# Tuning a minibinder against a halobacterial 3-methyladenine DNA glycosylase

The surface this binder covers is a patchwork of helices and loops on 3-methyladenine DNA glycosylase, a DNA repair enzyme from Halobacteria. It mixes hydrophobic side chains, charged groups and exposed backbone. Every structure and binding outcome here comes from computation, with nothing measured in the lab.

Target sequence: MAEEHDHLRETDLAPLVDEYGELELTPADDLFERFVVSIVNQLISTEAARTIRARLFEQFEVTPDAMLTAEADALREVGLSPQKVEYVKNVAAWFEENDVTRERFTEMSDAAVTRELTDIRGVGDWTAKMVLMFGLGREDVFPVEDLAVRRGMEDLFGELTRAEMRTLAEAWSPYRSIATLYVWQHYVDGNSNVDDIVA

Starting binder, 76 residues: MSKKTFKKLMKYAKKKFGIDENSPEYILFLAAMSEASGRKMKELSPNYKDGDEQSDPEDMEKFLKKLAKIYKKLKK

This is the structural model for those sequences.
């Protein structure tokens, strides 16, 4: 059903919906794995992230227990910084201590989930929003913290502050996550392909 | 960080250290790059948490010096 795309066709994103078709948000099968991917992706390029993720998943089971058990030096050897090793283990511990599943979040607002996630050392607003979108499938997330979002917004709409970007994005509610996919696609067409988005 | 910035970092890695994506040191350099990015953001905002945003370095020359220092430490 294309309710979200019908909504966006009534906004200033209509030309992008026509151009790119109906882009879909596809949440990951495994929430913990998606969380780890978002940590790996922090502050690095798509190329670096892809290399590190491939090595991590090849050499380890990416589960809370396996990450807690893994030797820090071994995780460093796949390319994780010392900080990211700590953050992965913090998230793993949190999953174990709280028996985390998707069901935990079913009744929670995006704001409530964000507050809970950002209490974890190593998880800030950008990482929490990536998990909301790609781990939990939340459809109304606008990640202004993302570099490609900001550059895509500027390419589309001219120079804007982050506050102005948030205000502009209100027209896309309640489907700001889907809208973000179009902003990202637009950005990569001008500079690279979709694989250059580090989420 | 953007693809453009990553390309600049890889050109620097090749010139300074002889590293490219086929080098055994490549993975260590990627880890150093990740660490340098996080440290720089904390300097700009003392309350910054890793993962608060995705961005590029504002001062490339200063970032490269930090990156080189971190890489050399990790290589030991």
């Amino acid at each position: 059903m294309a309710e979200e795309h019908d909504h966006l066709r009534e906004t200033d994103l209509a030309p992008l919906v026509d151009e790119y078709g109906e882009l879909e948000l596809t949440p990951a099968d495994d929430l913990f794995e998606r969380f780890v991917v978002s940590i790996v992706n922090q502050l690095i390029s798509t190329e670096a992230a892809r290399t590190i993720r491939a090595r991590l998943f090849e050499q380890f089971e990416v589960t809370p227990d396996a990450m807690l058990t893994a030797e820090a030096d071994a995780l460093r050897e796949v390319g994780l910084s010392p900080q990211k090793v700590e953050y992965v283990k913090n998230v793993a511990a949190w999953f174990e201590e709280n028996d985390v599943t998707r069901e935990r979040f079913t009744e929670m607002s995006d704001a409530a989930v964000t507050r809970e996630l950002t209490d974890i050392r190593g998880v800030g607003d950008w990482t929490a929003k990536m998990v909301l979108m790609f781990g939990l499938g939340r459809e109304d997330v606008f990640p202004v913290e993302d570099l490609a979002v900001r550059r895509g917004m500027e390419d589309l709409f001219g120079e804007l502050t982050r506050a102005e970007m948030r205000t502009l994005a209100e027209a896309w509610s309640p489907y700001r996550s889907i809208a973000t996919l179009y902003v990202w696609q637009h950005y990569v067409d001008g500079n690279s392909n979709v694989d250059d988005i580090v989420a | 960080m953007s693809k453009k910035t990553f390309k600049k970092l890889m050109k620097y890695a090749k010139k300074k250290f002889g590293i490219d994506e086929n080098s055994p040191e490549y993975i260590l350099f990627l880890a150093a790059m990740s660490e340098a990015s996080g440290r720089k953001m904390k300097e700009l905002s003392p309350n910054y948490k890793d993962g608060d945003e995705q961005s590029d370095p504002e001062d490339m020359e200063k970032f490269l010096k930090k990156l080189a220092k971190i890489y050399k430490k990790l290589k030991k």

The binder meets the target mainly through its N-terminus, its second helix and the loop that follows. Each variant is built on the best design so far, the incumbent, and compared with it.

## 1. L30Q

Binder L30, in helix 2, rests against target A48, T51 and I52. Our model estimates that L30Q sharply diminishes binding, and the variant has no reliable docked position. That patch is largely nonpolar, so a glutamine amide probably gives up water without finding good partners. The starting design remains the incumbent.

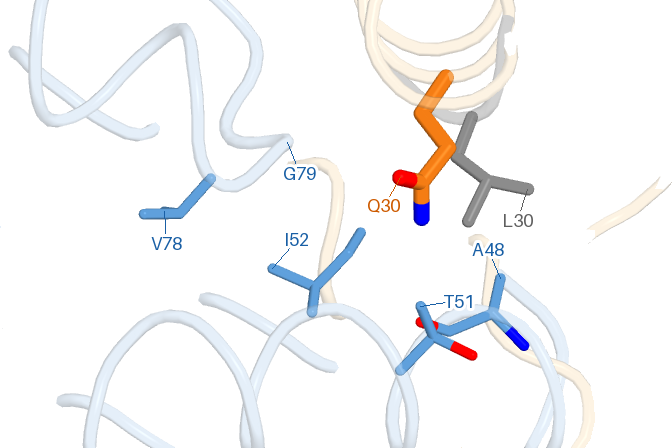
L30Q overlaid on the earlier pose near target A48, T51 and I52, with the old side chain gray, the new one orange and target residues blue. Dashes in these pictures mark polar contacts in a single prediction; the discussion ignores those that don't recur across predictions.

## 2. S34Y

One turn along, binder S34 hydrogen-bonds to target K84. Benchmarked against the incumbent, S34Y ranks far lower for predicted binding, with no convincing complex. Tyrosine keeps a hydroxyl but carries it much farther out, on a ring that likely does not fit. Leave the serine in place.

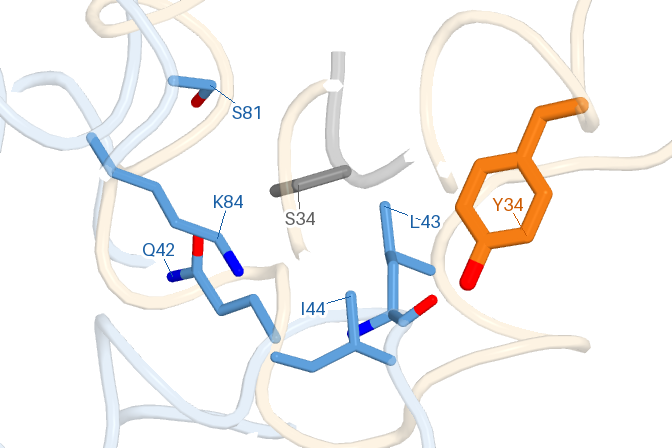
S34Y superimposed on the earlier pose, with target L43, S81 and K84.

## 3. A31L/E53F

Binder A31 in helix 2 sits against target G79, while the loop residue E53 touches target E145 and forms a salt bridge with R162. Predicted affinity following A31L/E53F turns out much lower, and the docking becomes uncertain. Crowding at G79 and loss of the charge pair are both plausible, but this variant cannot separate them. Neither replacement is kept.

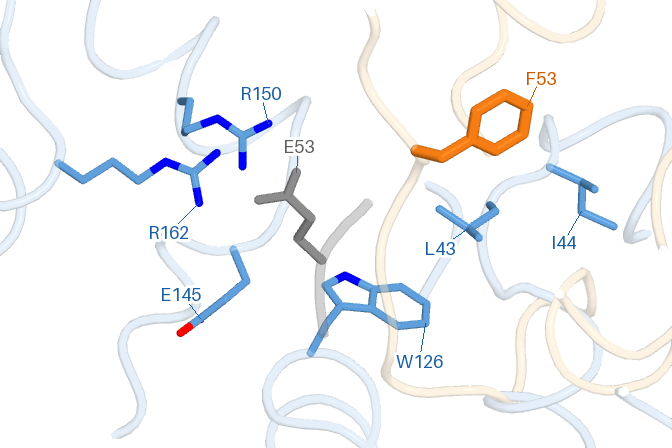
The E53F replacement on the earlier pose, near target W126, E145 and R162.

## 4. K3R/E35R

Binder K3 in helix 1 lies against target E47, and E35 in helix 2 against target P82. The model estimates a steep loss of binding for K3R/E35R and cannot place the variant reliably. One replacement preserves charge and the other reverses it, but the old contacts do not tell us which matters. Both are dropped.

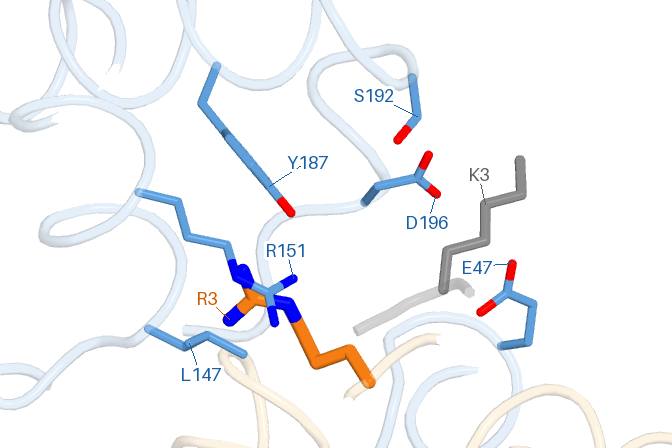
K3R shown on the earlier pose, with target E47, L147 and R151.

## 5. A31L

Here the binder alanine facing target G79 is replaced on its own. Against the incumbent, A31L ranks far lower for predicted binding, again without a dependable pose. So it is enough to sink variant 3, whatever E53F does. Glycine lets a helix approach closely, and leucine probably props the two backbones apart. Alanine stays.

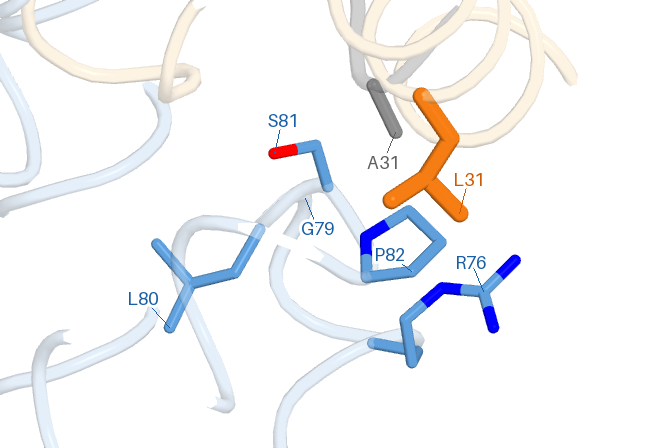
A31L overlaid on the earlier pose beside target G79, L80 and S81.

## 6. K49Y

Binder K49, in the loop after helix 2, hydrogen-bonds to the backbone of target T118. Computed affinity following K49Y turns out far lower, and no clear binding mode emerges. A rigid ring may be unable to reproduce the reach of lysine, or it may disturb the loop. The replacement is discarded.

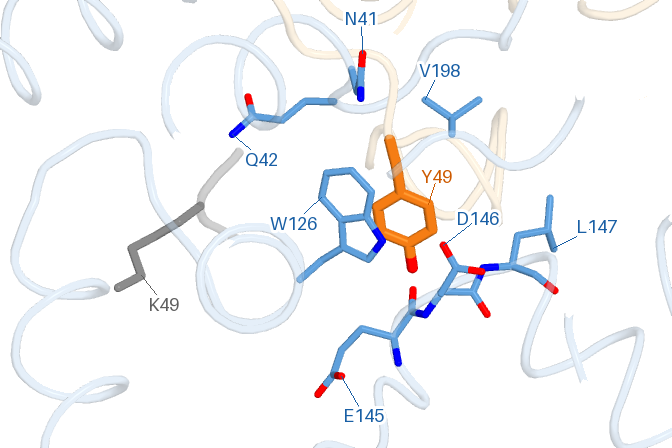
K49Y placed on the earlier pose, near target Q42, W126 and E145.

## 7. D50N

Binder D50, in the same loop, leans on and hydrogen-bonds to target Y87, and its backbone pairs with target G124. Our model estimates that D50N greatly diminishes binding.

The asparagine makes no lasting contact with the target. Binder F6 picks up target A48 and binder Q54 picks up target D146 and L147, without making up the loss. Since the two side chains are nearly the same shape, the carboxylate itself is probably needed to seat this part of the loop. Aspartate is retained.

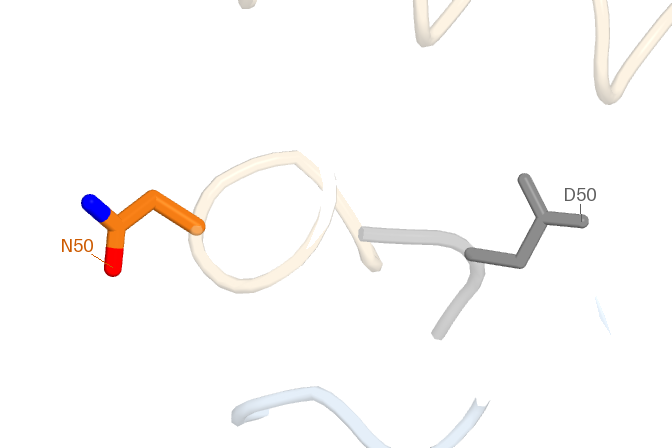
D50N with the old binder overlaid on the new pose, and no target residue near enough to show.

## 8. S2Q/D52Y

Near the N-terminus, binder S2 only grazes target S45, L147 and R151. Binder D52 in the loop hydrogen-bonds to the backbone of target D125 and pairs main chains with W126. Benchmarked against the incumbent, S2Q/D52Y ranks much lower for predicted binding, and its placement is unresolved. D52 has more contacts to lose, making it the likelier cause, though neither replacement is isolated. The incumbent stands.

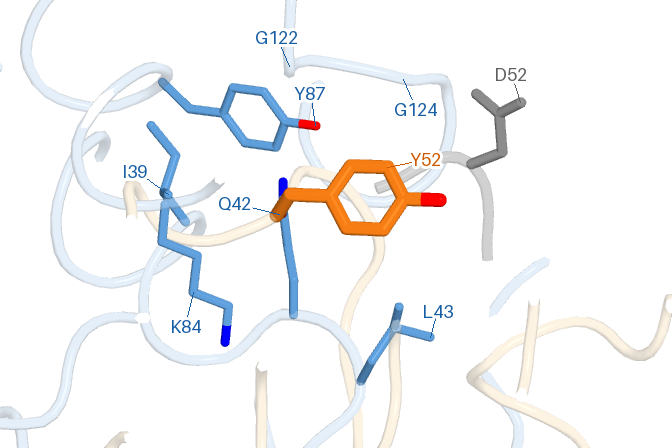
D52Y on the earlier pose, among target Q42, K84, Y87 and G124.

## 9. M1L

Binder M1 nestles against target I44 and S45 and shares a backbone hydrogen bond with I44. Modelled affinity following M1L turns out far lower, with no trustworthy complex. Branching might fit less well than a flexible methionine, but the contacts do not really explain such a large effect from such a mild replacement. M1 stays.

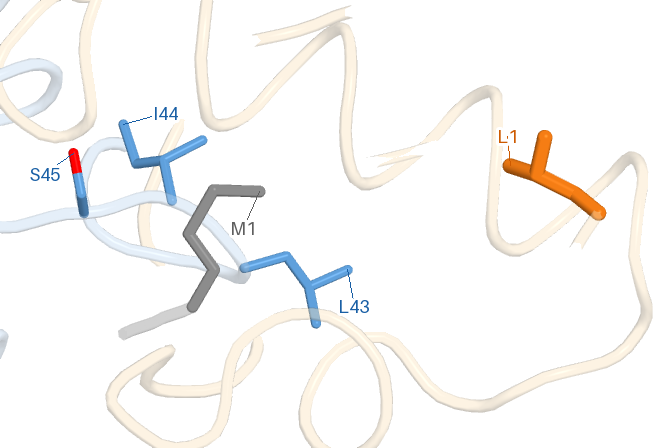
M1L overlaid on the earlier pose next to target L43, I44 and S45.

## 10. E35T/S55I

Binder E35 contacts target P82, and the loop residue S55 just brushes target L43, L147 and R150. The model estimates that E35T/S55I severely weakens binding, leaving the docking in doubt. Both newcomers are beta-branched, which could strain the helix or the loop, but the blame cannot be assigned. Neither goes forward.

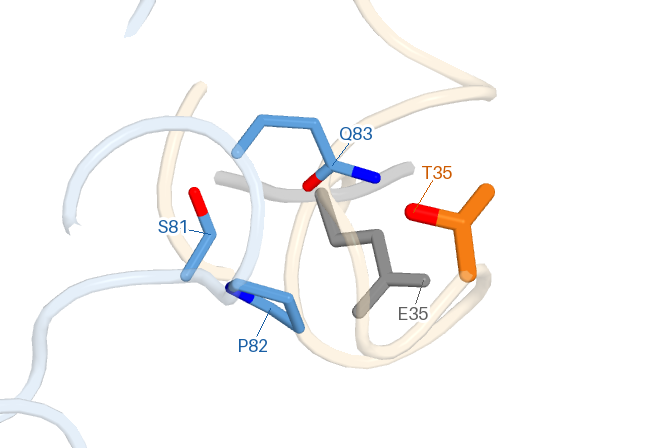
The E35T replacement on the earlier pose, facing target S81, P82 and Q83.

## 11. F6T/S55N

Binder F6 in helix 1 covers target S45 and E47, while binder S55 has only its glancing contacts. Relative to the incumbent, F6T/S55N ranks far lower for predicted binding.

Binder T6 reaches only target S45, and binder N55 hydrogen-bonds to target R150. Meanwhile binder E35 leaves target P82, and binder Q54 loses its hydrogen bond to the backbone of target L43. Less coverage at position 6 or a shifted loop could be responsible. Either way, a new hydrogen bond does not guarantee a better design, and the pair is rejected.

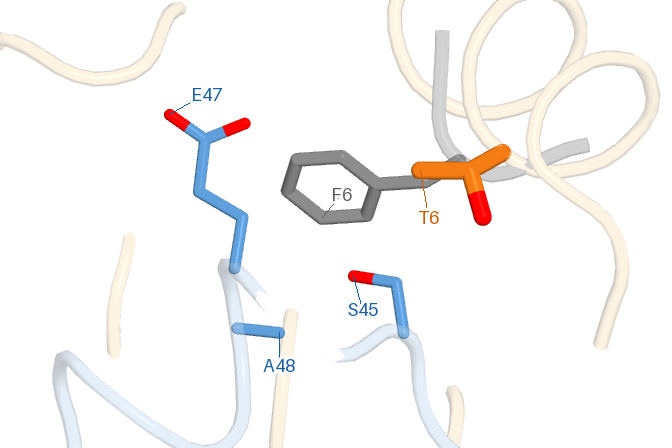
F6T beside target S45, E47 and A48.

## 12. E53K

This replacement reverses the charge of binder E53, which touches target E145 and pairs with R162. Predicted affinity following E53K turns out much lower, and the variant finds no well-defined position. Lysine might seem to suit E145, but the result suggests that the salt bridge to R162 matters more. Glutamate is kept.

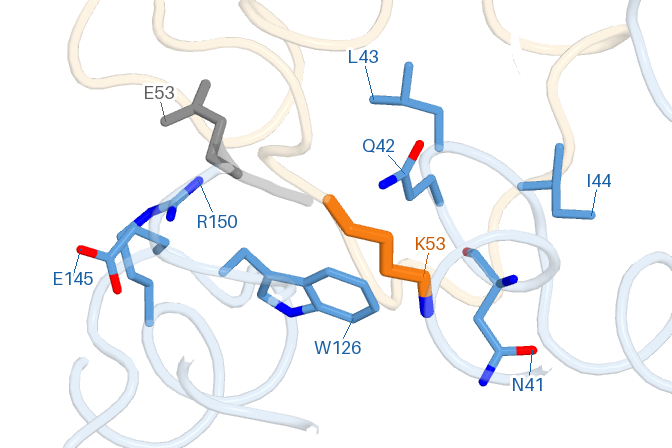
E53K with target W126, E145 and R150 nearby.

## 13. M33I

Binder M33 in helix 2 has no consistent contact with the target. Our model estimates that M33I leaves binding about unchanged. The isoleucine skims target I44, binder F6 gains target A48, and binder M1 loses its contact with target S45. These small shifts seem to cancel, so the incumbent keeps its place.

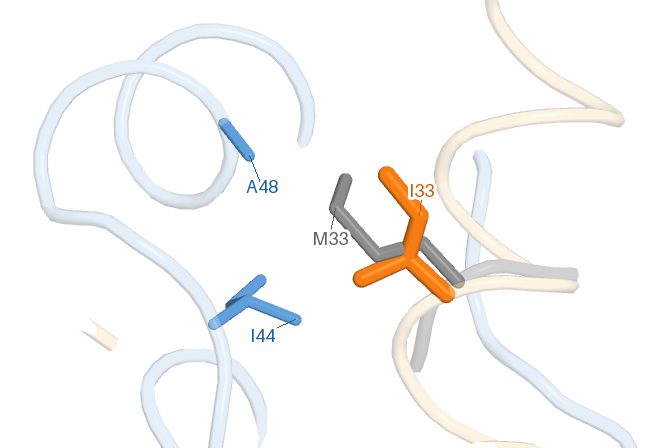
M33I near target I44 and A48.

## 14. D50E

Back in the loop, this replacement lengthens binder D50, the partner of target Y87 and G124, by one methylene. Benchmarked against the incumbent, D50E ranks far lower for predicted binding.

Like the asparagine, the glutamate fails to stay in touch with the target. Binder D52 gains a contact with target Q42, but hydrogen bonds from binder S37, D52 and Q54 to the target backbone at L43, W126 and N41, respectively, disappear. Together with D50N, this suggests that the site needs both the charge and the short reach of aspartate, which stays.

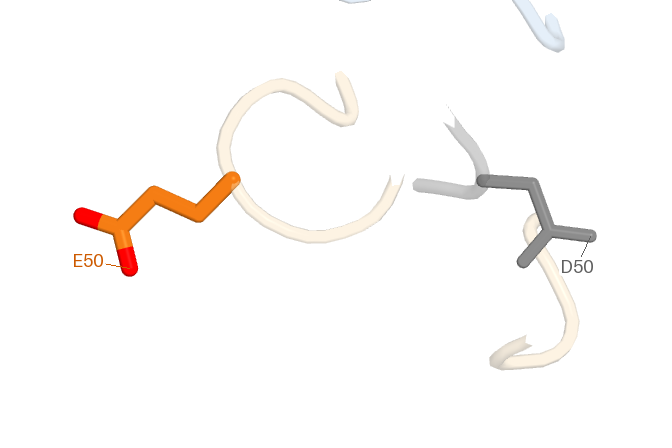
D50E with the previous binder superimposed on the new pose, where no target residue is within drawing range.

## 15. K42A/D52S

Binder K42 in helix 2 lightly touches target Y87, and binder D52 bonds to the target backbone at D125 and W126. Computed affinity following K42A/D52S turns out far lower, with no credible pose. Both a larger and a smaller residue at position 52 now accompany a heavy loss. That hints at a role for aspartate, although each comes with a second replacement. This pair is dropped too.

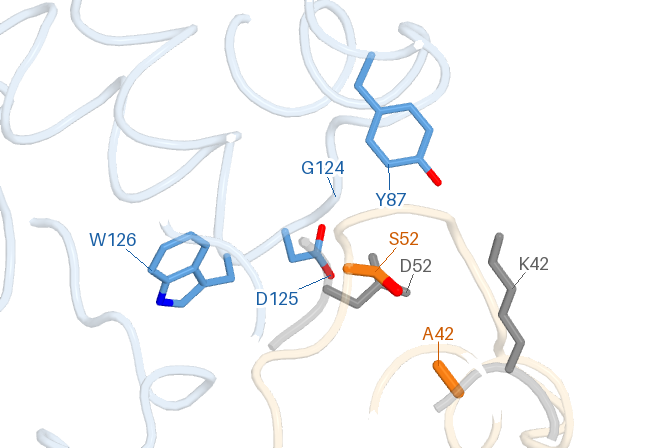
K42A/D52S with target Y87, G124, D125 and W126.

## 16. G38I

Binder G38 in helix 2 makes only a faint contact with target L43. The model estimates that G38I boosts binding.

The isoleucine settles against target Q83 and K84, and binder F6 gains a contact with target A48. Glutamine and lysine have hydrocarbon stems beneath their polar tips, so isoleucine probably fills an empty space beside them. Removing a glycine may also steady the helix. G38I becomes the incumbent.

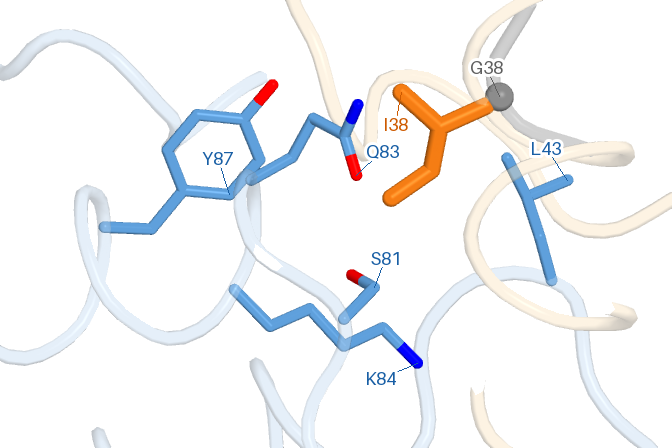
G38I alongside target L43, Q83 and K84.

## 17. K40I/M60D

Neither binder K40 in helix 2 nor binder M60 in helix 3 regularly contacts the target. Benchmarked against the G38I incumbent, K40I/M60D ranks higher for predicted binding.

The new side chains also stay clear of the target, but binder S55 now hydrogen-bonds to target R150. The effect is probably indirect, perhaps through how the helices support the loop, and neither replacement can be credited alone. Both are carried forward.

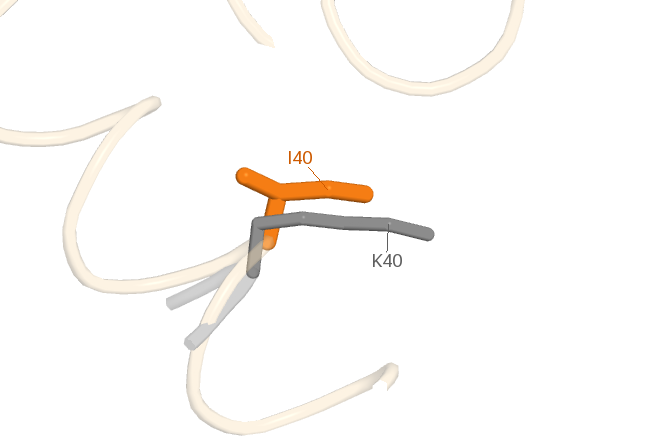
K40I, with no target residue close enough to appear.

The best design overall is G38I/K40I/M60D. It ranks far above the start for predicted binding, and its interface is modelled with confidence.

Final sequence: MSKKTFKKLMKYAKKKFGIDENSPEYILFLAAMSEASIRIMKELSPNYKDGDEQSDPEDDEKFLKKLAKIYKKLKK

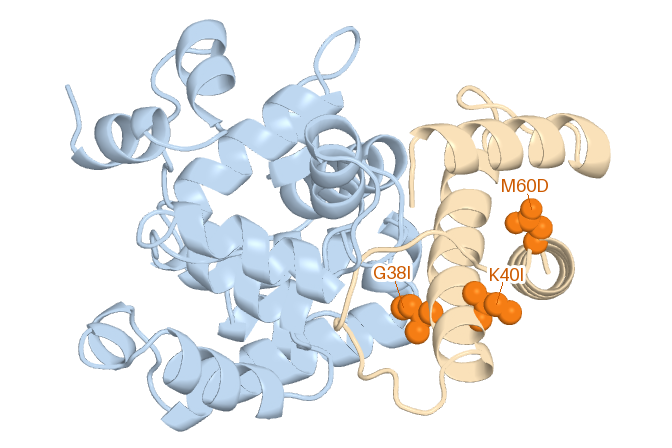
The final complex, with the target pale blue, the binder pale orange and the side chains changed from the start as orange spheres.

## What this target wants from a binder

Along binder helix 2, the predictions favor side chains sized to the available space: hydrophobic L30 on target A48, T51 and I52, small A31 opposite target G79, short polar S34 at target K84, and I38 against target Q83 and K84. Binder S37 and M41 hold target L43, though neither is varied here. At the N-terminus, the predictions favor keeping binder M1 on target I44 and S45 and, less certainly, F6 over target S45, E47 and A48.

In the loop, they favor precise polar chemistry. Binder D50 appears to need aspartate specifically for target Y87, and binder E53 a negative charge for target R162. Binder G51, D52 and Q54 bond to the target backbone, while S55 and D56 engage target R150 and R151. Binder K49 is also worth keeping, although its bond to target T118 is absent from the final model.

The predictions argue against bulk at binder positions 31 and 34, a polar amide at 30, a positive charge at 53, and even conservative replacements at 1 and 50. The gains they show come from positions that start with little or no target contact.